Engineer: The target is an Xre family transcriptional regulator from Chitinophaga, possibly just one domain: MAVGNVRNQAYIDAFGKHVKQLRNAKKLSRETVAAYAEIEVMQVYRIETGKINTTISTLLALSKALEVAPHELLNFKF

The starting binder is a nanobody, numbered sequentially along its chain: EVQLQASGGGFVQPGGSLRLSCAASGYTGSFPRVGWFRQAPGKEREFVSAIVDLGGVKTYYADSVKGRFTISRDNSKNTVYLQMNSLRAEDTATYYCAPLRPGAVPSSLSAVFYWGQGTQVTVSS

Folding the sequences together gives this model.
Amino acid sequence: MAVGNVRNQAYIDAFGKHVKQLRNAKKLSRETVAAYAEIEVMQVYRIETGKINTTISTLLALSKALEVAPHELLNFKF
Amino acid sequence: EVQLQASGGGFVQPGGSLRLSCAASGYTGSFPRVGWFRQAPGKEREFVSAIVDLGGVKTYYADSVKGRFTISRDNSKNTVYLQMNSLRAEDTATYYCAPLRPGAVPSSLSAVFYWGQGTQVTVSS
């Protein structure tokens, strides 16, 4: 049995918006978040603008960079 | 990779004053946690001072510098300063500033995210 890739662009967009809101609330630049998460600045931009479907490991790295619990990254209305 | 660069070192007589600056090279983001460390010849690096600005400013000082050194930040210039007053020969060292990891103890060397170049401070008569 083959399993396809699951992708929901509306959810990815909502997630990216929420990440941006958390970052702005902490008054952190994309550059600082990228440095702490050890990812490229462009990857932070692409996550926030819904350009990529990120991974659970990247979610954890972002939570550490933003100093929030990992579950807070998913705590948005959808 | 972003590196914070220390500058403003020099020669000063005992009892004198000096202000060090800490700014990012080639990167415009700011770190909410910045520390100052120093290393005298033949000694290990040691904590001097730190500033944590997460919606409120907290400052930390090693006992050896309390009352003589003041750390501050100018957000308009994205620069952290270390004002050093009443300098002593024992303060002679290379001074480094560094961004500190989220959630780490500010006074710990393990808190340092990465090291940059230092600036020499020499206190001698």
């Amino acid at each position: 049995m083959a399993v396809g890739n699951v992708r929901n662009q509306a959810y990815i967009d909502a997630f990216g918006k929420h990440v941006k809101q958390l970052r702005n609330a902490k008054k952190l630049s994309r550059e600082t978040v990228a440095a702490y998460a050890e990812i490229e600045v462009m990857q932070v931009y692409r996550i926030e603008t819904g350009k990529i479907n990120t991974t659970i490991s990247t979610l954890l790295a972002l939570s550490k960079a933003l100093e929030v619990a990992p579950h807070e990254l998913l705590n948005f209305k959808f | 990779e972003v590196q914070l660069q220390a500058s403003g070192g020099g020669f000063v007589q005992p009892g004198g004053s000096l202000r060090l600056s800490c700014a990012a090279s080639g990167y415009t983001g700011s770190f909410p946690r910045v520390g100052w460390f120093r290393q005298a010849p033949g000694k290990e690096r040691e904590f001097v001072s730190a500033i944590v600005d997460l919606g409120g400013v907290k400052t930390y000082y090693a006992d050896s510098v309390k009352g003589r050194f003041t750390i501050s930040r100018d957000n308009s210039k994205n620069t952290v300063y270390l004002q050093m007053n009443s300098l002593r020969a024992e303060d002679t060292a290379t001074y480094y500033c560094a961004p500190l990891r989220p959630g780490a103890v500010p006074s710990s060397l393990s808190a340092v995210f990465y090291w940059g170049q230092g600036t020499q401070v020499t206190v001698s008569s």

Where is the site?

Analyst: It spans the target's Lys26 to Glu38 and Lys64 to Glu67, mixing helices and loops. All structures and outcomes here are computed, with no measurements behind them. Each mutant is built on and compared with the reference, the best design so far. The starting binder has no reliable pose, so its contacts are unknown.

Engineer: Is Ser30Gly/Arg33Lys/Leu100Val, in the binder's CDR1 and CDR3 loops, bad news for binding?

Analyst: Yes, the prediction is worse. All three side chains shrink, but without a dependable pose, contacts cannot explain the loss.

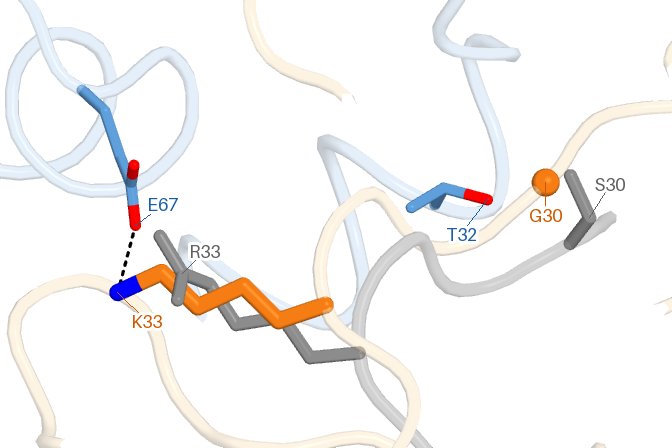
Ser30Gly/Arg33Lys with target Thr32 and Glu67, showing old side chains in gray, new ones in orange and target residues in blue. Only one of the repeated predictions is pictured each time, with dashes for its possible hydrogen bonds; the discussion ignores those that don't recur across predictions.

Engineer: Does Ser30Trp/Arg33Lys/Leu54Arg/Phe113Tyr, which also reaches CDR2, sacrifice binding strength?

Analyst: Yes, predicted strength falls. The added bulk and positive charge leave the binder unplaced.

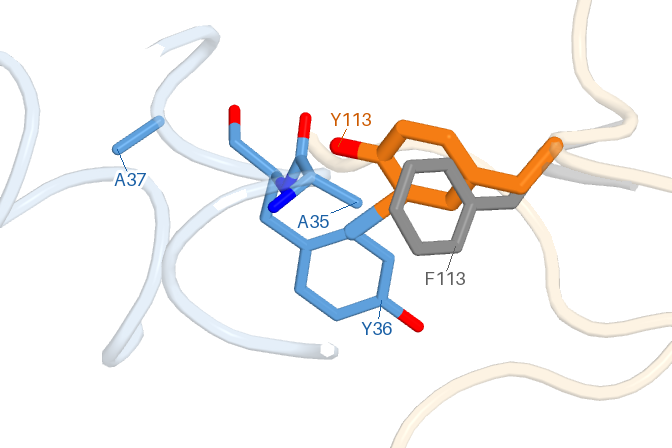
Phe113Tyr with target Ala35, Tyr36 and Ala37.

Engineer: Predict which way Tyr27Leu/Arg33Tyr/Leu54Pro/Gly103Thr shifts affinity.

Analyst: Downward; affinity is expected to drop, with no clear pose. Proline and the loss of glycine restrict the backbone, though neither is tested alone.

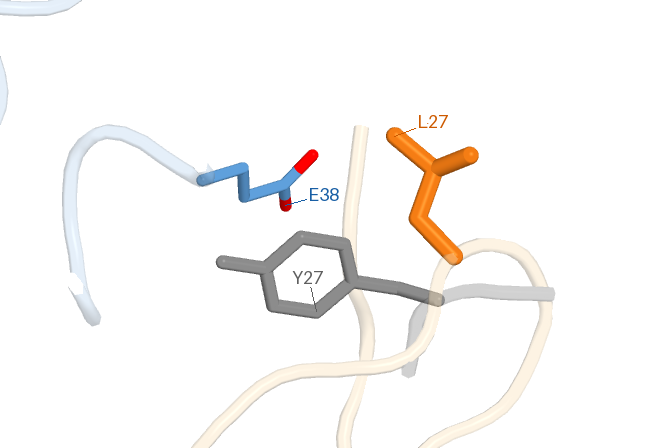
Tyr27Leu with target Glu38.

Engineer: Is it true that Ser30Asn/Leu54Val/Leu100Val would leave binding unaffected?

Analyst: No, modelled binding drops. With an amide in CDR1 and two leucines shortened, the docking remains uncertain.

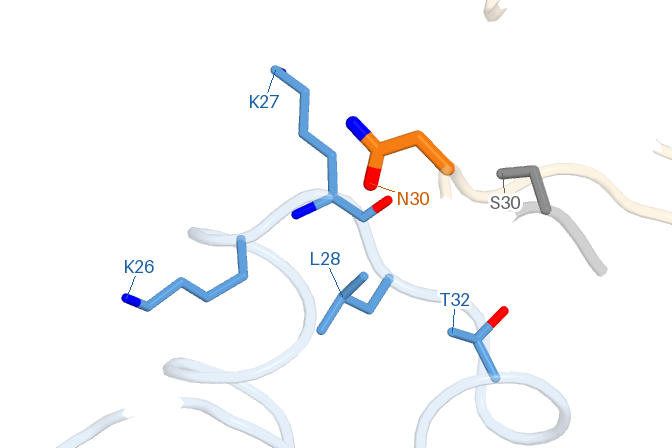
Ser30Asn with target Lys26, Lys27, Leu28 and Thr32.

Engineer: Is Tyr27Phe/Phe31Pro/Pro102Val/Phe113Leu bad news?

Analyst: Yes, it is predicted to bind less well. CDR1 gains a proline and CDR3 loses one, but no interface emerges to show what matters.

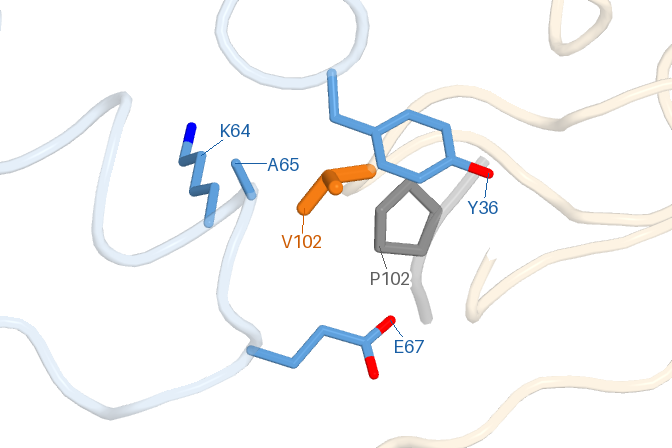
Pro102Val with target Tyr36, Lys64, Ala65 and Glu67.

Engineer: Does Tyr27Val/Phe31Met/Pro102Arg cost binding strength?

Analyst: Yes, computed strength declines. CDR1 gives up two aromatic rings and CDR3 gains a charge, again without a trustworthy pose.

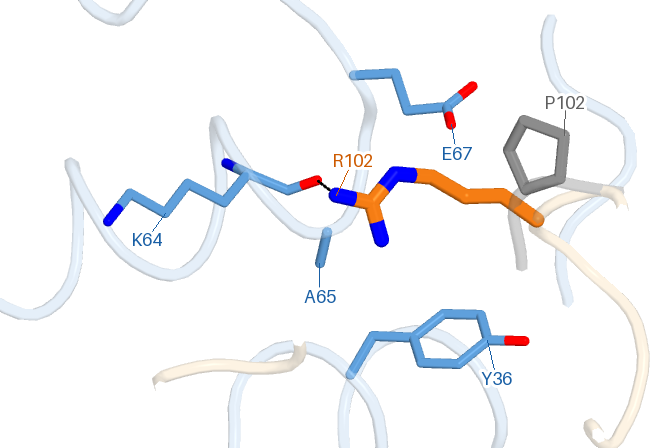
Pro102Arg with target Tyr36, Lys64, Ala65 and Glu67.

Engineer: Which way does Gly55Asp/Gly56Glu/Phe113Arg move affinity?

Analyst: Down, by prediction. Three charges replace two flexible glycines and a hydrophobic ring, and none has an identifiable partner.

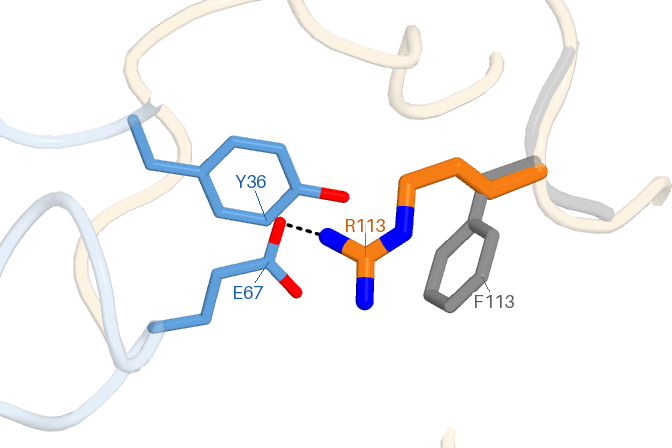
Phe113Arg with target Tyr36 and Glu67.

Engineer: Would Tyr27Ile/Leu54Ile/Leu100Phe leave binding as it is?

Analyst: No, predicted binding weakens. Reshaping these hydrophobic side chains doesn't settle the binder, so the cause stays open.

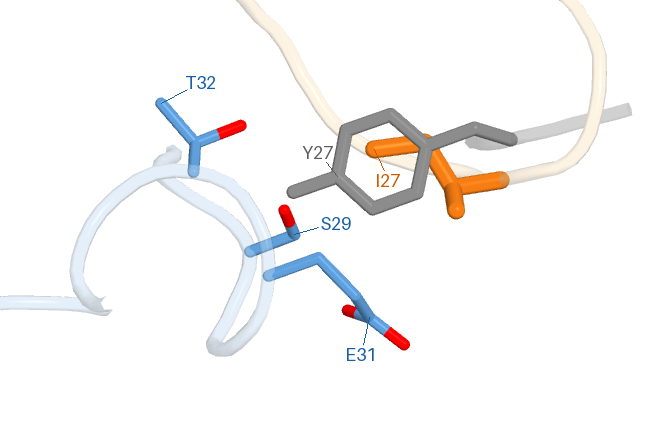
Tyr27Ile with target Ser29, Glu31 and Thr32.

Engineer: Is Ser30Asn/Val105Asp/Phe113Leu bad news for binding?

Analyst: No, it is predicted to be neither good nor bad. The pose is still undefined, and the starting design remains the reference.

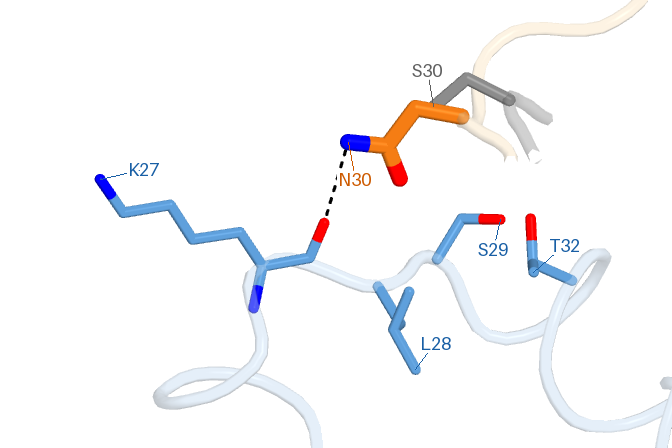
Ser30Asn with target Lys27, Leu28, Ser29 and Thr32.

Engineer: Does Gly29Ser/Ser30Asn/Phe113Met sacrifice strength?

Analyst: No, predicted strength improves, a credible pose appears, and this becomes the reference. Binder Asn30 hydrogen-bonds to the target's backbone at Lys27 and Ser29 and to the Ser29 and Thr32 side chains, and rests against Leu28. Binder Ser29 grazes target Ser29, Glu31 and Thr32, while Met113 lies against target Ala35 and Tyr36.

An amide both donates and accepts hydrogen bonds, which probably suits this loop, and flexible methionine may fit the hydrophobic patch. But Ser30Asn brings no gain in two earlier combinations, so credit goes to the set.

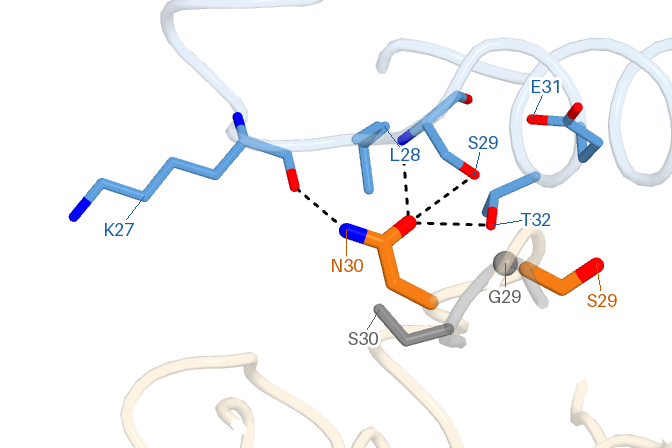
Ser30Asn/Gly29Ser with target Lys27, Leu28, Ser29, Glu31 and Thr32.

Engineer: In that reference, binder Thr28 touches target Glu31 and bonds through its backbone to target Ser29. Asp53 has no lasting contact, and Pro102 meets target Tyr36 and Glu67. Predict the direction for Thr28Ser/Asp53Asn/Pro102Val.

Analyst: Sharply downward in predicted affinity, and the pose is lost. Two contacting residues change together, perhaps unsettling both loops, but the blame can't be divided.

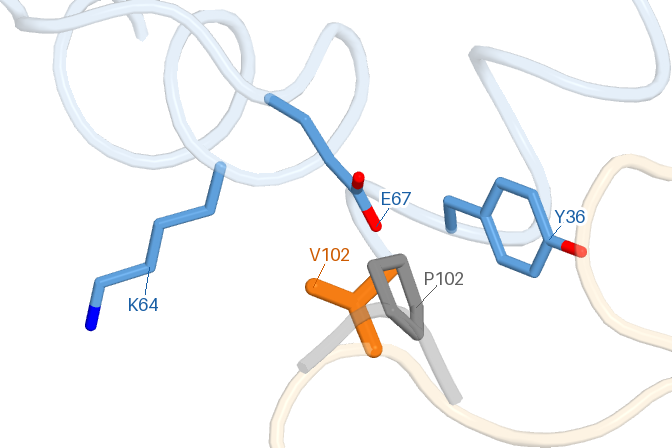
Pro102Val with target Tyr36, Lys64 and Glu67.

Engineer: Binder Ser29 only brushes the target, and Asp53, Gly55 and Tyr114 make no steady contact. Is it true that Ser29Glu/Asp53Asn/Gly55Ser/Tyr114Val would leave binding unaffected?

Analyst: No, modelled binding rises, giving a new reference with a shifted pose. Glu29 hydrogen-bonds to target Ser29, Asn53 and Ser55 lightly touch target Glu67, and Val114 stays uninvolved. Binder Thr28 loses its contacts and Pro32 gains one with target Thr32. Asn30 now bonds to the target's Lys26 backbone and pairs backbone to backbone with Lys27.

Removing a negative charge near Glu67 may help, though the previous mutant also carries Asp53Asn, so any benefit depends on context.

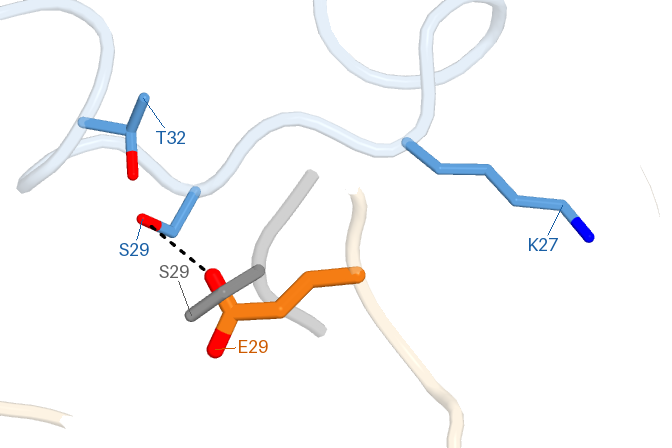
Ser29Glu with target Lys27, Ser29 and Thr32.

Engineer: Glu29, Asn30 and Asn53 make the contacts you just described. Is Glu29Gln/Asn30Tyr/Asn53Lys bad news?

Analyst: Yes, the prediction is far worse, with no convincing pose. Tyrosine probably cannot reproduce asparagine's close fit against the target's backbone, although the other mutations may contribute.

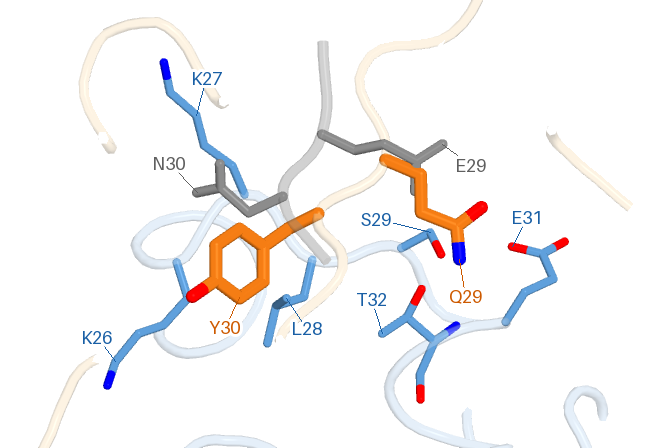
Asn30Tyr/Glu29Gln with target Lys26 to Ser29, Glu31 and Thr32.

Engineer: Binder Phe31 skims target Thr32, and Pro32 sits against Leu28, Thr32 and Tyr36. Leu100's backbone bonds to that tyrosine, which Pro102 also touches. Does Phe31Ile/Pro32Glu/Leu100Glu/Pro102Thr sacrifice strength?

Analyst: Yes, predicted strength falls steeply and the pose dissolves. Two charges beside a largely hydrophobic patch, along with the loss of two rigid prolines, plausibly disrupt the packing around Tyr36.

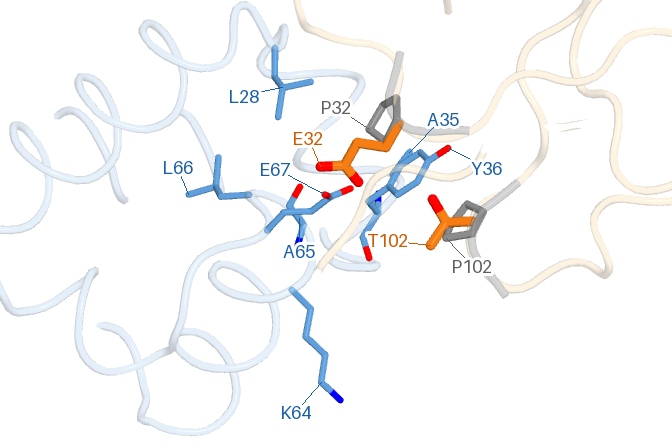
Pro32Glu/Pro102Thr with target Leu28, Ala35, Tyr36 and Lys64 to Glu67.

Engineer: Near Pro32 and Asn53, binder Leu54 contacts target Lys26, Leu28 and Glu67, with a backbone hydrogen bond to the last. Which way does Pro32His/Asn53Val/Leu54Phe shift affinity?

Analyst: Far downward, as computed, leaving no reliable pose. Both Pro32 and Leu54 touch target Leu28, so two larger rings may crowd that spot.

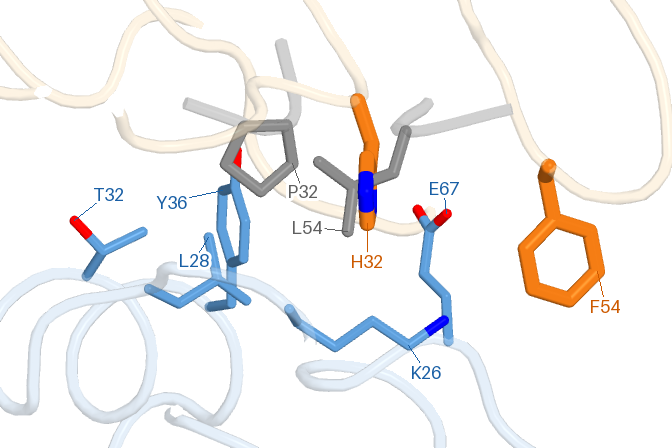
Pro32His/Leu54Phe with target Lys26, Leu28, Thr32, Tyr36 and Glu67.

Engineer: Binder Tyr27 has no stable contact, Glu29 bonds to target Ser29, and Pro102 leans on Tyr36. Would Tyr27Glu/Glu29Ser/Pro102Val leave binding unchanged?

Analyst: No, predicted binding rises, and this becomes the reference. Glu27 has no steady partner. The restored Ser29 nestles against target Ser29, hydrogen-bonding to its backbone and to Thr32. Val102 touches target Lys64 as well as Tyr36.

Elsewhere, binder Val2, Asn30 and Phe31 gain packing against target Glu31, Lys27 and Thr32, respectively. Asn30 loses its Lys26 bond, Pro32 leaves Thr32, and Leu54 leaves Leu28. Short serine probably fits this pose well. Pro102Val also appears in two losing mutants, so it is no general improvement.

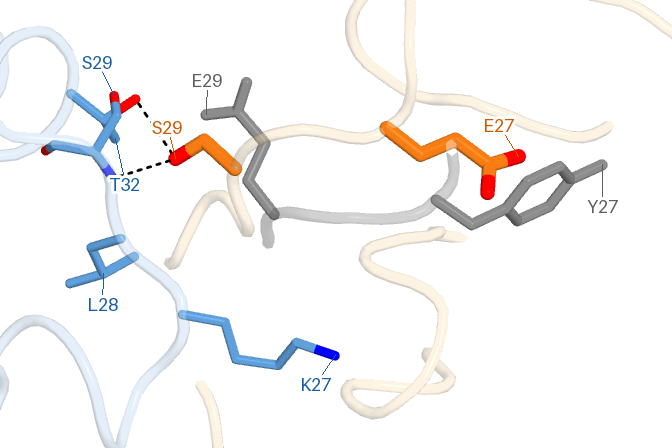
Glu29Ser/Tyr27Glu with target Lys27, Leu28, Ser29 and Thr32.

Engineer: Binder Thr28, Gly56 and Val57 have no persistent target contacts now. Is Thr28Ser/Gly56Asp/Val57Ala bad news?

Analyst: No, the prediction is good news, and this is the new reference. Ser28 just reaches target Ser29, while Asp56 and Ala57 stay out of contact. Binder Glu27 settles against target Ser29, and Asn30 regains its Lys26 bond. The benefit may be indirect, through loop shape, since the mutated residues' contacts explain little and Thr28Ser is also part of an earlier large loss.

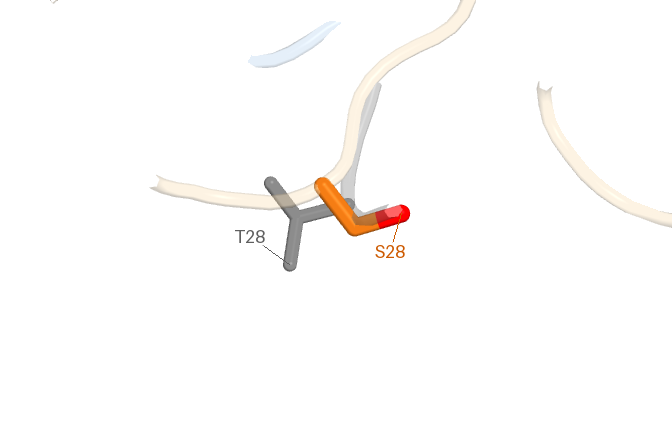
Thr28Ser, with no target residue close enough to draw.

Engineer: Besides touching target Ser29, Glu27 lies near the like-charged Glu31. Asn30 holds the target's Lys26 and Lys27, Pro32 meets Leu28, Tyr36 and Glu67, and Val102 meets Tyr36 and Lys64. Does Glu27Pro/Asn30Arg/Pro32Arg/Val102Ile sacrifice strength?

Analyst: Yes, predicted strength drops greatly and the pose disappears. Two long, charged arginines probably overfill places that suit compact residues, outweighing any relief from removing Glu27's charge. None of the four is isolated, though.

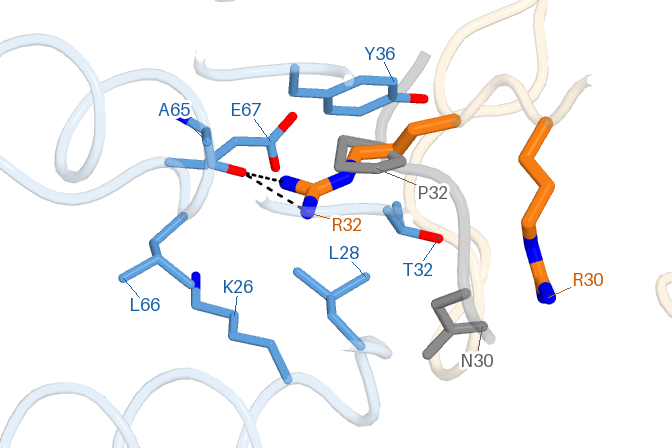
Pro32Arg/Asn30Arg with target Lys26, Leu28, Thr32, Tyr36 and Ala65 to Glu67.

Engineer: Which design is best overall?

Analyst: The Thr28Ser/Gly56Asp/Val57Ala mutant, which also inherits Tyr27Glu/Gly29Ser/Ser30Asn/Asp53Asn/Gly55Ser/Pro102Val/Phe113Met/Tyr114Val. It is predicted to bind far better than the start, with a confidently modelled interface: EVQLQASGGGFVQPGGSLRLSCAASGESSNFPRVGWFRQAPGKEREFVSAIVNLSDAKTYYADSVKGRFTISRDNSKNTVYLQMNSLRAEDTATYYCAPLRVGAVPSSLSAVMVWGQGTQVTVSS

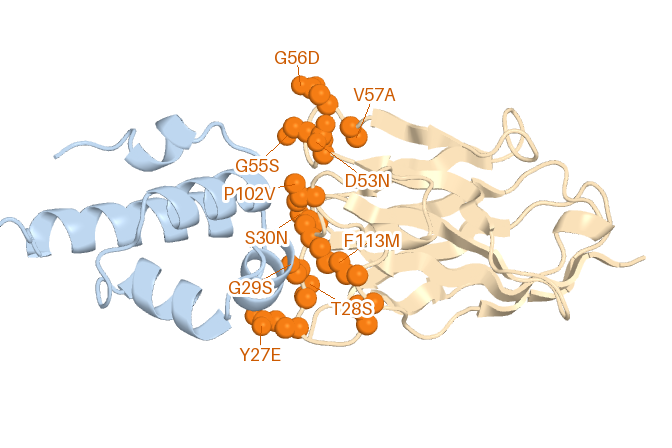
The whole final complex, with the target pale blue, the binder pale orange and side chains that differ from the start as orange spheres.

Engineer: What does this target want from a binder?

Analyst: The predictions favor small polar residues against the target's stretch from Lys26 to Thr32. Binder Ser29 and Asn30 supply hydrogen bonds there, joined by the backbone of framework Ser76, which bonds to target Lys27.

They also favor uncharged, hydrophobic packing around target Tyr36, from binder Phe31, Pro32, Val102 and Met113, with Arg33 adding packing and a backbone bond. In CDR2, Asn53 and Leu54 bond through their backbones to target Glu67, and Leu54 covers Lys26 and Leu28. Framework Val2 rests on target Glu31 and Ala35.

They disfavor bulky replacements at binder position 30 and larger or charged ones at 32, and every mutant replacing Arg33 or Leu54 does worse. All these mutations come in groups, so the preferences are inferences, and the same mutation can belong to a gain or a loss depending on its companions.